The target is a GIY-YIG domain-containing protein.

Target sequence: MFYLYILQSESTGRFYVGHTEDLENRLLEHNRGESKSTRNRGPWRPVYSETFQNRADAQRREYEIKSKKSSESIKRIIRHQHKS

Starting antibody Fv, with chains H: and L: each numbered sequentially: VH: EVQLVESGGGLVQPGGSLRLSCAASGFTLNDNAFNWVRQAPGKGLEWVGEIIIDDSSATTHYAESVKGRFTISRDDSKNSLYLQMNSLKTEDTAVYYCARSVIFITSGDDYTLGMDPWGQGTTVTVSS VL: DIVMTQTPLSLSVTPGQPASISCKSSQSLVRSFGYTLLNWVLQKPGQSPQRLIYELSRRSSGVPDRFSGSGSGTDFTLKISRVEAEDVGVYYCMQNYNLPTFGQGTKLEIK

Backbone model:
């Protein structure tokens, strides 16, 4: 099981987008400063996730979201998280 | 380091006007709420108003005691907020703080964190 | 507007002893997803206010673990397990459920 996830910083309000196979452990790594891109900008809070059966699909989704380069598009994804 | 610095306080007569500034550094204004909070001499904290900035749009709210007299605005090019105070009364005498609240986005109801950071304050004295 | 009522308004404590401050809101501060939007703010003498605790019980960075927040949807408590001289100041509860409002403040002094 693989995850696309979005975090939001409690100190800056900025978003971080990633993928992982262990969401709980990955969040701990971010909040312990073990990732350069999120170090010293925590605490981080998870605000969105999507589940995938393989890593490649999670990675592709991460790239798709990052390619928008817009916080507005990220906020729309989070706010309009509606699946029946 | 995230920081807020207020300026523009001073002595003004009742009925006068004054504009306070709040300069932000270490972060951009978007996706934050900003509050003006005042403290009269020897008194507690009183919320004055807020500006909520979501990308290119902004929403303001005011305490009833200042509604119609005070206006909050922003200047993105200077990364600053302003409090325009008109028709000032002696009761408006206070130290004025600006404070930021991070906005968290959810699939349901967005909310803010408590105010952090706070500026150092700027003093407004309304006296004849 | 949500009314925040603090007790006591003044508190004098011997160093090393516990302290407890109560705050009551006129309505529930619990939002969707279970977040309780109650904060504690400390203003030390001659300084600007600083966030101490947010979301009921979460300590801001750098706040010692001798500070703890707890409560229900309308009744809240800030506890200091062992008061130190640096803890003097005025403590405010504050809600950000809607338009922010503050309690009257509790002045903590050392005996």
């Amino acid at each position: 099981m693989f995850y696309l996830y979005i975090l939001q910083s409690e100190s800056t309000g900025r978003f971080y987008v990633g993928h992982t196979e262990d969401l709980e452990n990955r969040l701990l790594e971010h909040n312990r400063g073990e990732s350069k891109s999120t170090r010293n900008r925590g605490p981080w809070r998870p605000v969105y996730s999507e589940t995938f059966q393989n890593r490649a699909d999670a990675q592709r989704r991460e790239y798709e979201i990052k390619s928008k380069k817009s916080s507005e598009s990220i906020k729309r994804i989070i706010r309009h998280q509606h699946k029946s | 380091e995230v920081q807020l610095v207020e300026s523009g306080g001073g002595l003004v007569q009742p009925g006068g006007s004054l504009r306070l500034s709040c300069a932000a550094s270490g972060f951009t204004l978007n996706d934050n709420a900003f509050n003006w909070v005042r403290q009269a001499p020897g008194k507690g904290l009183e919320w004055v108003g807020e500006i909520i900035i979501d990308d290119s749009s902004a929403t303001t709210h005011y305490a009833e005691s200042v509604k119609g007299r005070f206006t909050i605005s922003r200047d993105d090019s200077k990364n600053s907020l302003y409090l325009q105070m008109n028709s000032l009364k002696t009761e408006d005498t206070a130290v004025y703080y600006c404070a930021r609240s991070v906005i968290f986005i959810t699939s349901g109801d967005d909310y803010t964190l408590g105010m952090d950071p706070w500026g150092q304050g700027t003093t407004v004295t309304v006296s004849s | 507007d949500i009314v925040m009522t603090q007790t006591p308004l003044s508190l004098s404590v011997t160093p090393g002893q516990p302290a407890s401050i109560s705050c009551k809101s006129s309505q529930s501060l619990v939002r969707s997803f279970g977040y309780t939007l109650l904060n504690w703010v400390l203003q030390k003498p001659g300084q600007s206010p600083q966030r101490l605790i947010y979301e009921l019980s979460r300590r801001s960075s750098g706040v010692p673990d001798r500070f703890s927040g707890s409560g229900s949807g309308t009744d809240f408590t800030l506890k200091i397990s062992r008061v130190e001289a640096e803890d003097v100041g005025v403590y405010y509860c504050m809600q950000n459920y809607n338009l922010p409002t503050f309690g009257q403040g509790t002045k903590l002094e050392i005996k």

Every structure and binding effect here is computed, not measured.

## Mutant 1

We begin with H:D55N and H:F104Y. H:D55 forms a salt bridge with K75 (target residues carry no prefix) and hydrogen-bonds to S71, though it lies against like-charged E72. H:F104, in CDR-H3, rests on Q8, E10, R45 and V47.

Due to these swaps, the predicted interaction is undermined. No reliable structure emerges, so the lost charge and the added hydroxyl both remain suspects.

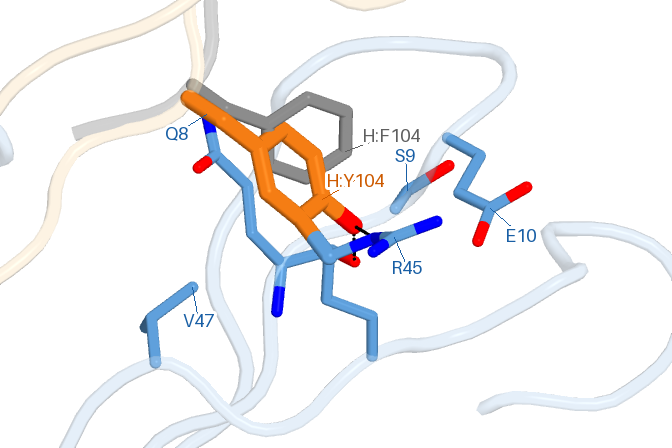
H:F104Y, old side chain gray and new orange, with target Q8, S9, E10, R45 and V47 in blue. In every panel, a dashed line is a polar contact in that particular model; the description keeps to bonds found in a majority of the models.

## Mutant 2

Now pair H:F104Y with H:T106D, at a threonine that only grazes I78 and R79.

Predicted binding, given this pair, drops, and the placement is again uncertain. Tyrosine is the common factor and may fit poorly, but we haven't seen it alone.

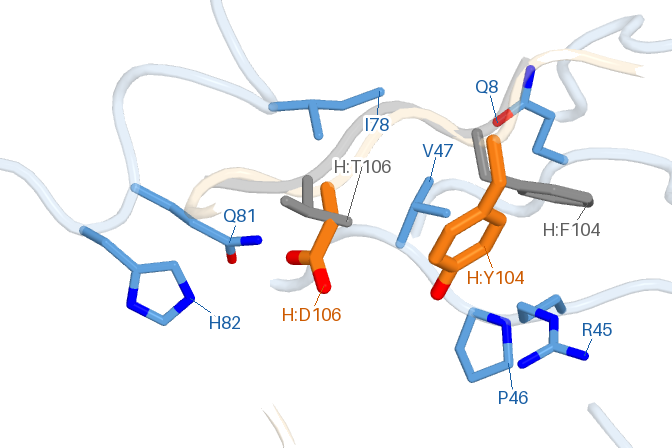
H:F104Y and H:T106D near Q8, R45, V47, I78 and Q81.

## Mutant 3

Still on the starting design, we change only that phenylalanine over Q8, E10, R45 and V47: H:F104I.

This variant is modelled as a greatly improved binder and becomes the running best. Isoleucine keeps just the R45 contact, while neighbouring H:I105 gains F15. Perhaps the smaller side chain lets the loop settle better.

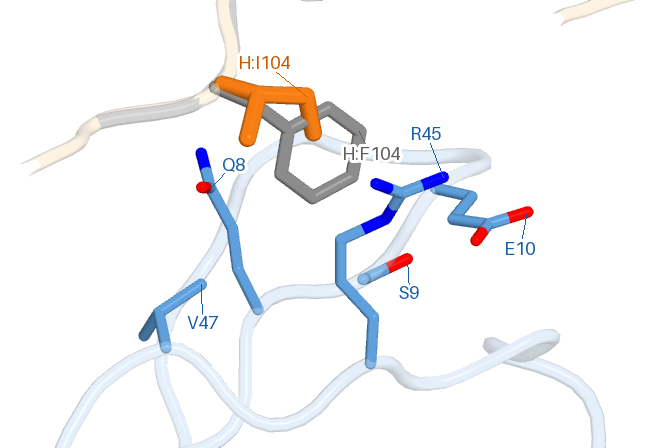
H:F104I beside Q8, S9, E10, R45 and V47.

## Mutant 4

Next come H:T106G and H:S107P. Both original residues skim I78 and R79, and the serine also brushes Q81.

Due to the pair, the computed interaction is weakened. Only faint contacts remain, glycine's with I78 and proline's with Q81. Glycine loosens a backbone and proline restricts it, so the loop's shape may suffer.

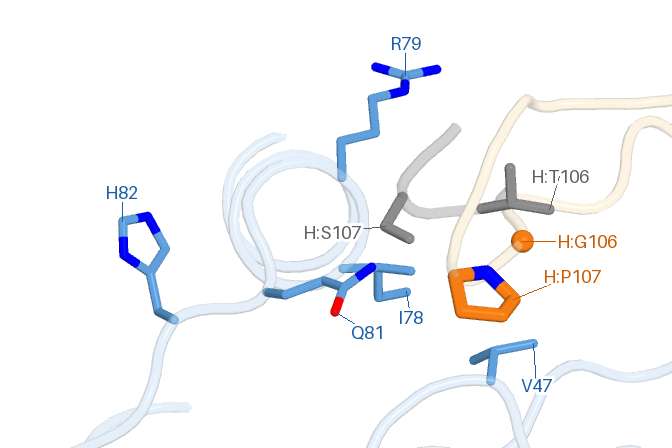
H:T106G and H:S107P near I78, R79 and Q81.

## Mutant 5

Consider H:D110Q with H:L113H. The aspartate pairs with R79, and the leucine leans on E10.

Expected binding falls sharply with these swaps, and there is no trustworthy structure. Losing the salt bridge is a plausible cause, though histidine may contribute.

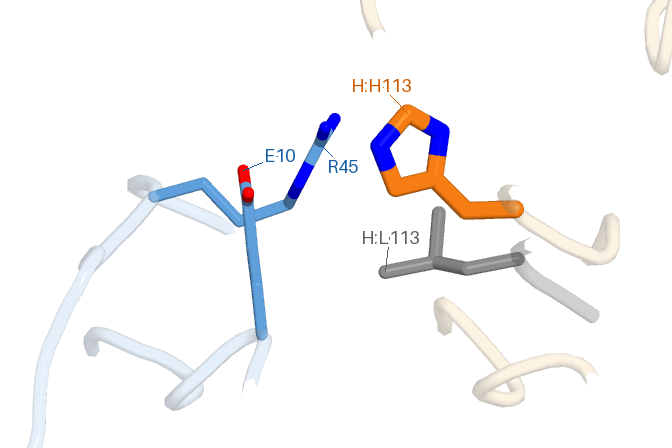
H:L113H with E10 and R45.

## Mutant 6

Now take H:I104Y and H:I105D. H:I104 touches R45, while H:I105 nestles against F15, K75, I78 and R79, its backbone hydrogen-bonded to Q8.

The variant is predicted to be a severely compromised binder, with no dependable placement. Aspartate probably pays to shed water beside F15 and I78, and tyrosine at H:104 is again suspect.

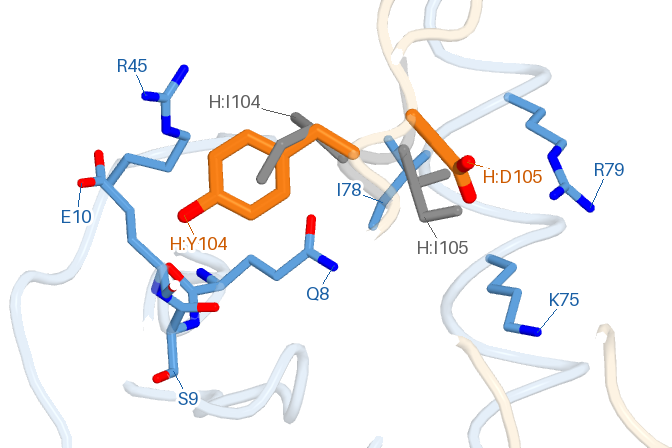
H:I104Y and H:I105D laid onto the earlier design's pose, near Q8, R45, K75, I78 and R79.

## Mutant 7

Here H:D31N, in CDR-H1, joins H:S107P. The aspartate has a salt bridge to K75; the serine lightly meets I78, R79 and Q81.

Due to these swaps, the modelled interaction is reinforced, and both enter the running best. H:N31 lies against G13 and hydrogen-bonds to its backbone and to K75, while H:P107 rests on Q81. Nearby, H:F27 gains contact with T12, and H:N32 bonds to T12's backbone. Unlike aspartate, asparagine's side chain can donate hydrogen bonds, which may help seat CDR-H1, though this pair cannot apportion credit.

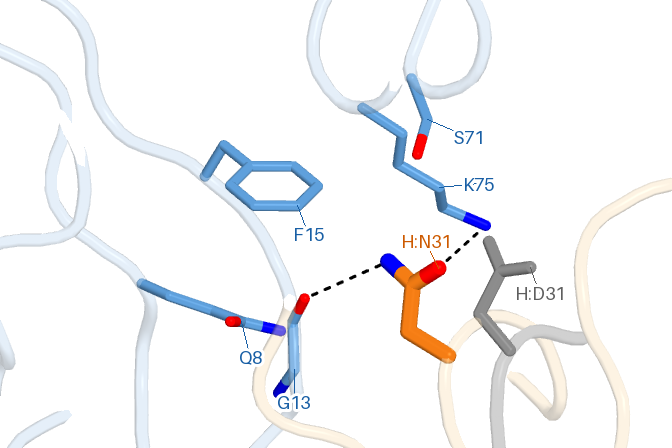
H:D31N among Q8, G13, F15, S71 and K75.

## Mutant 8

What about H:Y111W? This tyrosine hydrogen-bonds to R45.

Computed binding, given tryptophan, drops. The larger ring scarcely reaches R45, and H:N32 loses its bond to T12, although H:N31 gains one to S71. The tyrosine hydroxyl likely matters as an acceptor for arginine.

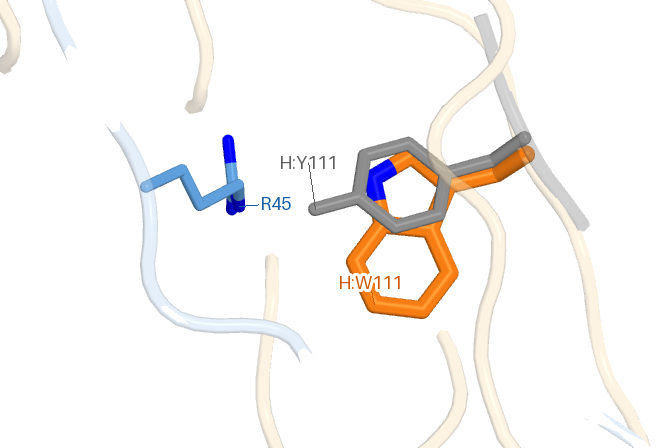
H:Y111W beside R45.

## Mutant 9

We turn to CDR-L1 for L:R31H and L:F33N. The arginine has no lasting target contact; the phenylalanine lies against K83.

This variant behaves in prediction as a much poorer binder, and its position is unresolved. Losing the ring against lysine's hydrocarbon stem could explain that, as could an indirect role for the arginine.

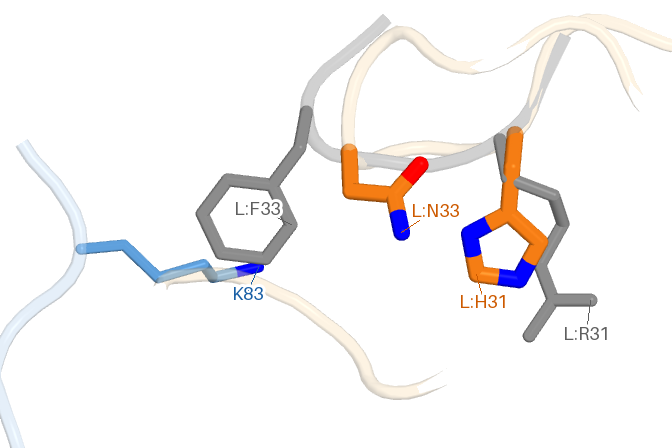
L:R31H and L:F33N laid onto the earlier design's pose, with K83.

## Mutant 10

H:N32D and L:Y54T span both chains. H:N32 bonds to T12's backbone, and the framework tyrosine both touches and hydrogen-bonds to E10.

Due to these changes, the predicted interaction is undermined. Threonine loses steady contact, aspartate merely brushes T12, and H:F27 and H:N31 let go of T12 and G13. A bond gained between H:D55 and S71 apparently cannot offset the looser grip on this target loop.

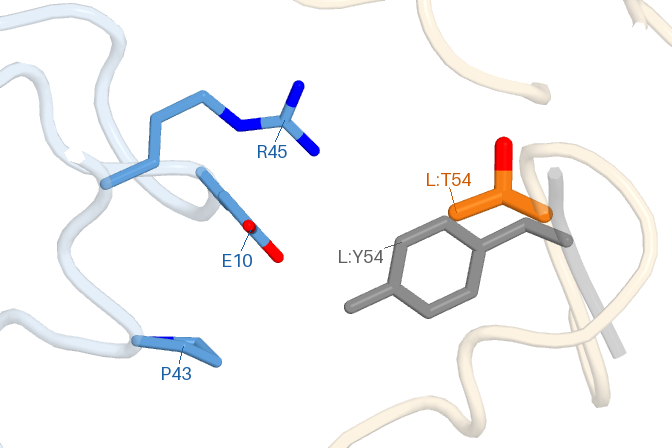
L:Y54T with E10, P43 and R45.

## Mutant 11

Next are H:N30R and H:D110F, replacing a hydrogen-bond partner of K75 and a salt-bridge partner of R79.

Modelled binding, given both, drops steeply. Neither new residue holds the target, and the H:F27 and H:N31 contacts with T12 and G13 vanish, although H:G108 gains a backbone bond to R79. Adding positive charge and removing negative charge probably suits this basic helix badly.

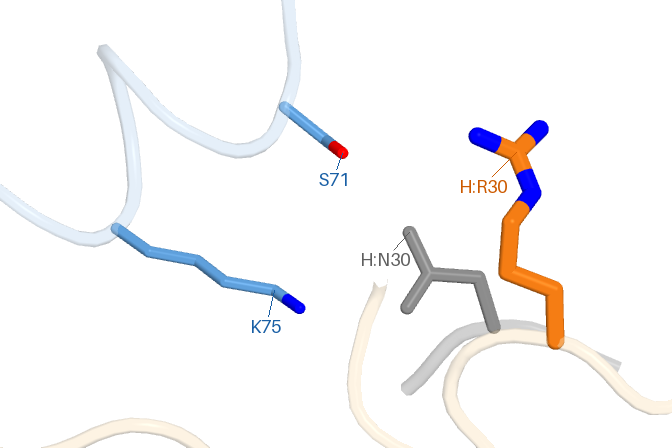
H:N30R near S71 and K75.

## Mutant 12

With H:P107T and H:L113V, we change the residues resting on Q81 and E10.

The variant is predicted to bind about as well as the running best, which stays unchanged. Threonine meets H80, valine grazes R45, and H:N30 gains a hydrogen bond to S71. Both positions seem to allow some latitude, unless opposing effects cancel.

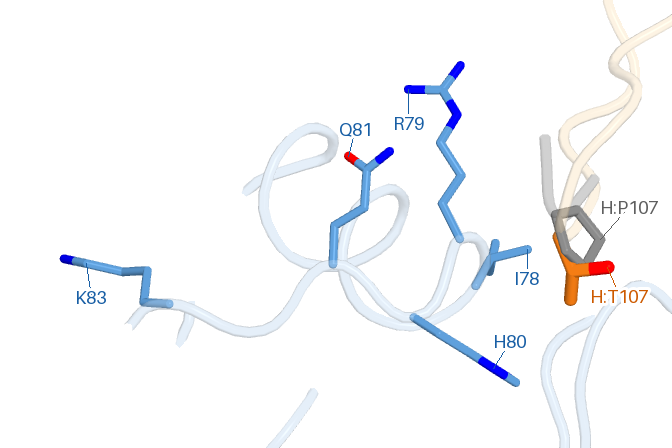
H:P107T near I78, R79, H80, Q81 and K83.

## Mutant 13

Now we try H:G26W and H:V102Y. The glycine sits at the fringe of T12 and R41; the valine skims Q8 through S11, and G13.

Due to these swaps, the expected interaction is badly undermined. We have no credible structure, but one or both large rings may lack room.

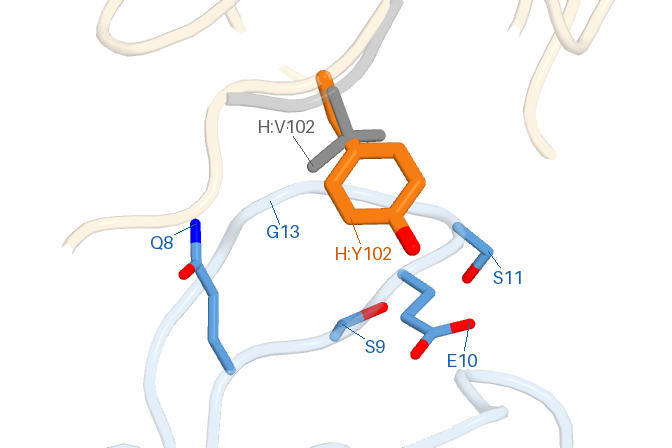
H:V102Y beside Q8, S9, E10, S11 and G13.

## Mutant 14

Take H:R100T with H:I105Y. The arginine bonds to S11's backbone, and the isoleucine sits among F15, K75, I78 and R79.

Predicted binding, given this pair, rises, and we carry both forward. Tyrosine keeps those contacts and the backbone bond to Q8, adding a hydrogen bond to K75. Threonine makes no steady contact, but H:V102 settles onto S11 and T12, and H:D55 against K75. A ring with a polar tip may suit this mixed surface, and the smaller H:T100 may permit a closer approach.

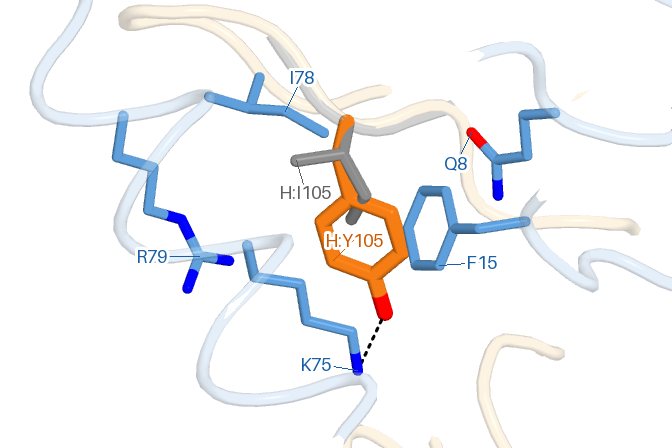
H:I105Y among Q8, F15, K75, I78 and R79.

## Mutant 15

H:Y105R replaces that tyrosine against F15 and the helix, while H:Y111F removes the hydroxyl from R45's partner.

The variant is computed to be a far weaker binder, with no clear placement. Arginine may be repelled by K75 and R79, and phenylalanine cannot supply tyrosine's hydrogen bond.

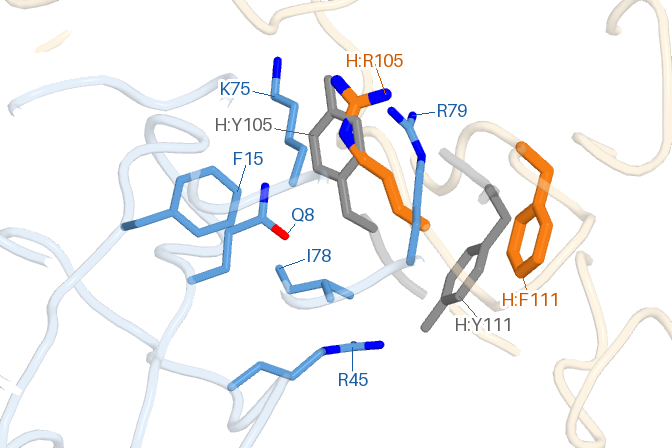
H:Y105R and H:Y111F laid onto the earlier design's pose, near F15, R45, K75, I78 and R79.

## Mutant 16

H:N31D restores the starting aspartate where asparagine bonds to K75 and G13's backbone.

Due to this swap alone, the predicted interaction is weakened, so asparagine stays. Aspartate still touches G13 and regains the K75 salt bridge, but loses the bond to G13's backbone. That bond appears to be worth more here than the charge.

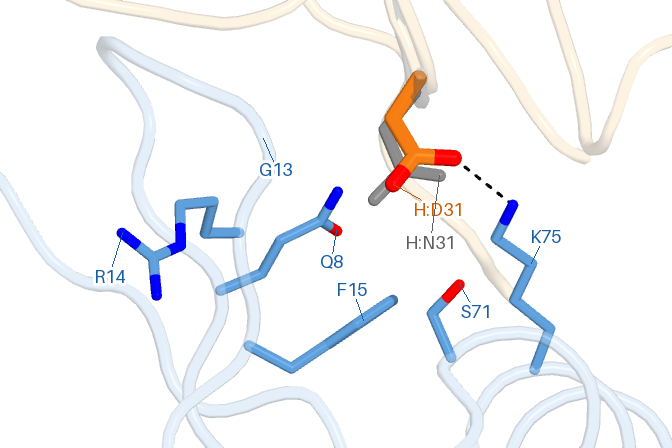
H:N31D near G13, R14, F15, S71 and K75.

## What the predictions favor

The best design overall is mutant 14, carrying H:D31N, H:R100T, H:F104I, H:I105Y and H:S107P. It is predicted to bind far better than the start, with a confidently modelled interface.

Its sequence: VH: EVQLVESGGGLVQPGGSLRLSCAASGFTLNNNAFNWVRQAPGKGLEWVGEIIIDDSSATTHYAESVKGRFTISRDDSKNSLYLQMNSLKTEDTAVYYCATSVIIYTPGDDYTLGMDPWGQGTTVTVSS VL: DIVMTQTPLSLSVTPGQPASISCKSSQSLVRSFGYTLLNWVLQKPGQSPQRLIYELSRRSSGVPDRFSGSGSGTDFTLKISRVEAEDVGVYYCMQNYNLPTFGQGTKLEIK

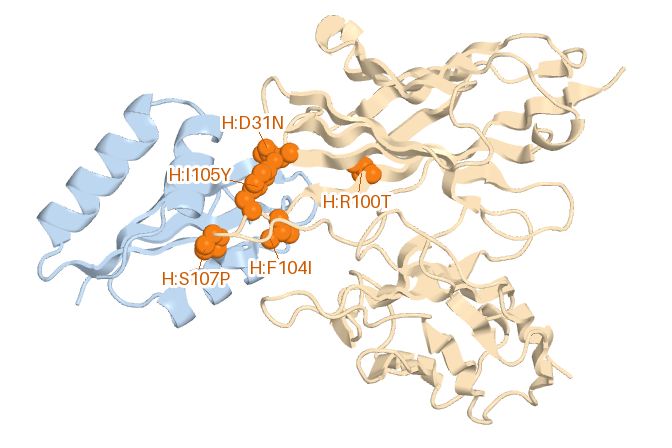
The whole final complex, target pale blue and binder pale orange, with side chains that differ from the start as orange spheres.

So what does this target want? The predictions favor a CDR-H3 whose backbone bonds to Q8 at H:103 and H:105, with isoleucine rather than an aromatic ring at H:104. They favor a large, uncharged side chain at H:105 against F15 and I78, best seen as tyrosine alongside H:T100.

Around that core, they favor asparagine at H:31 and H:32 for the backbone of G13 and T12, and aspartates at H:54, H:55 and H:110 facing K75 and R79. H:Y111 and L:E55 hold R45, while L:Y54 and L:R58 hold E10. H:107 and H:113 look more forgiving, at least of threonine and valine.

Single swaps argue against aspartate at H:31 and tryptophan at H:111. Paired swaps suggest, less certainly, avoiding charge at H:105, bulky rings at H:26 and H:102, replacement of L:R31 and L:F33, and loss of the H:55 or H:110 acids beside the basic helix.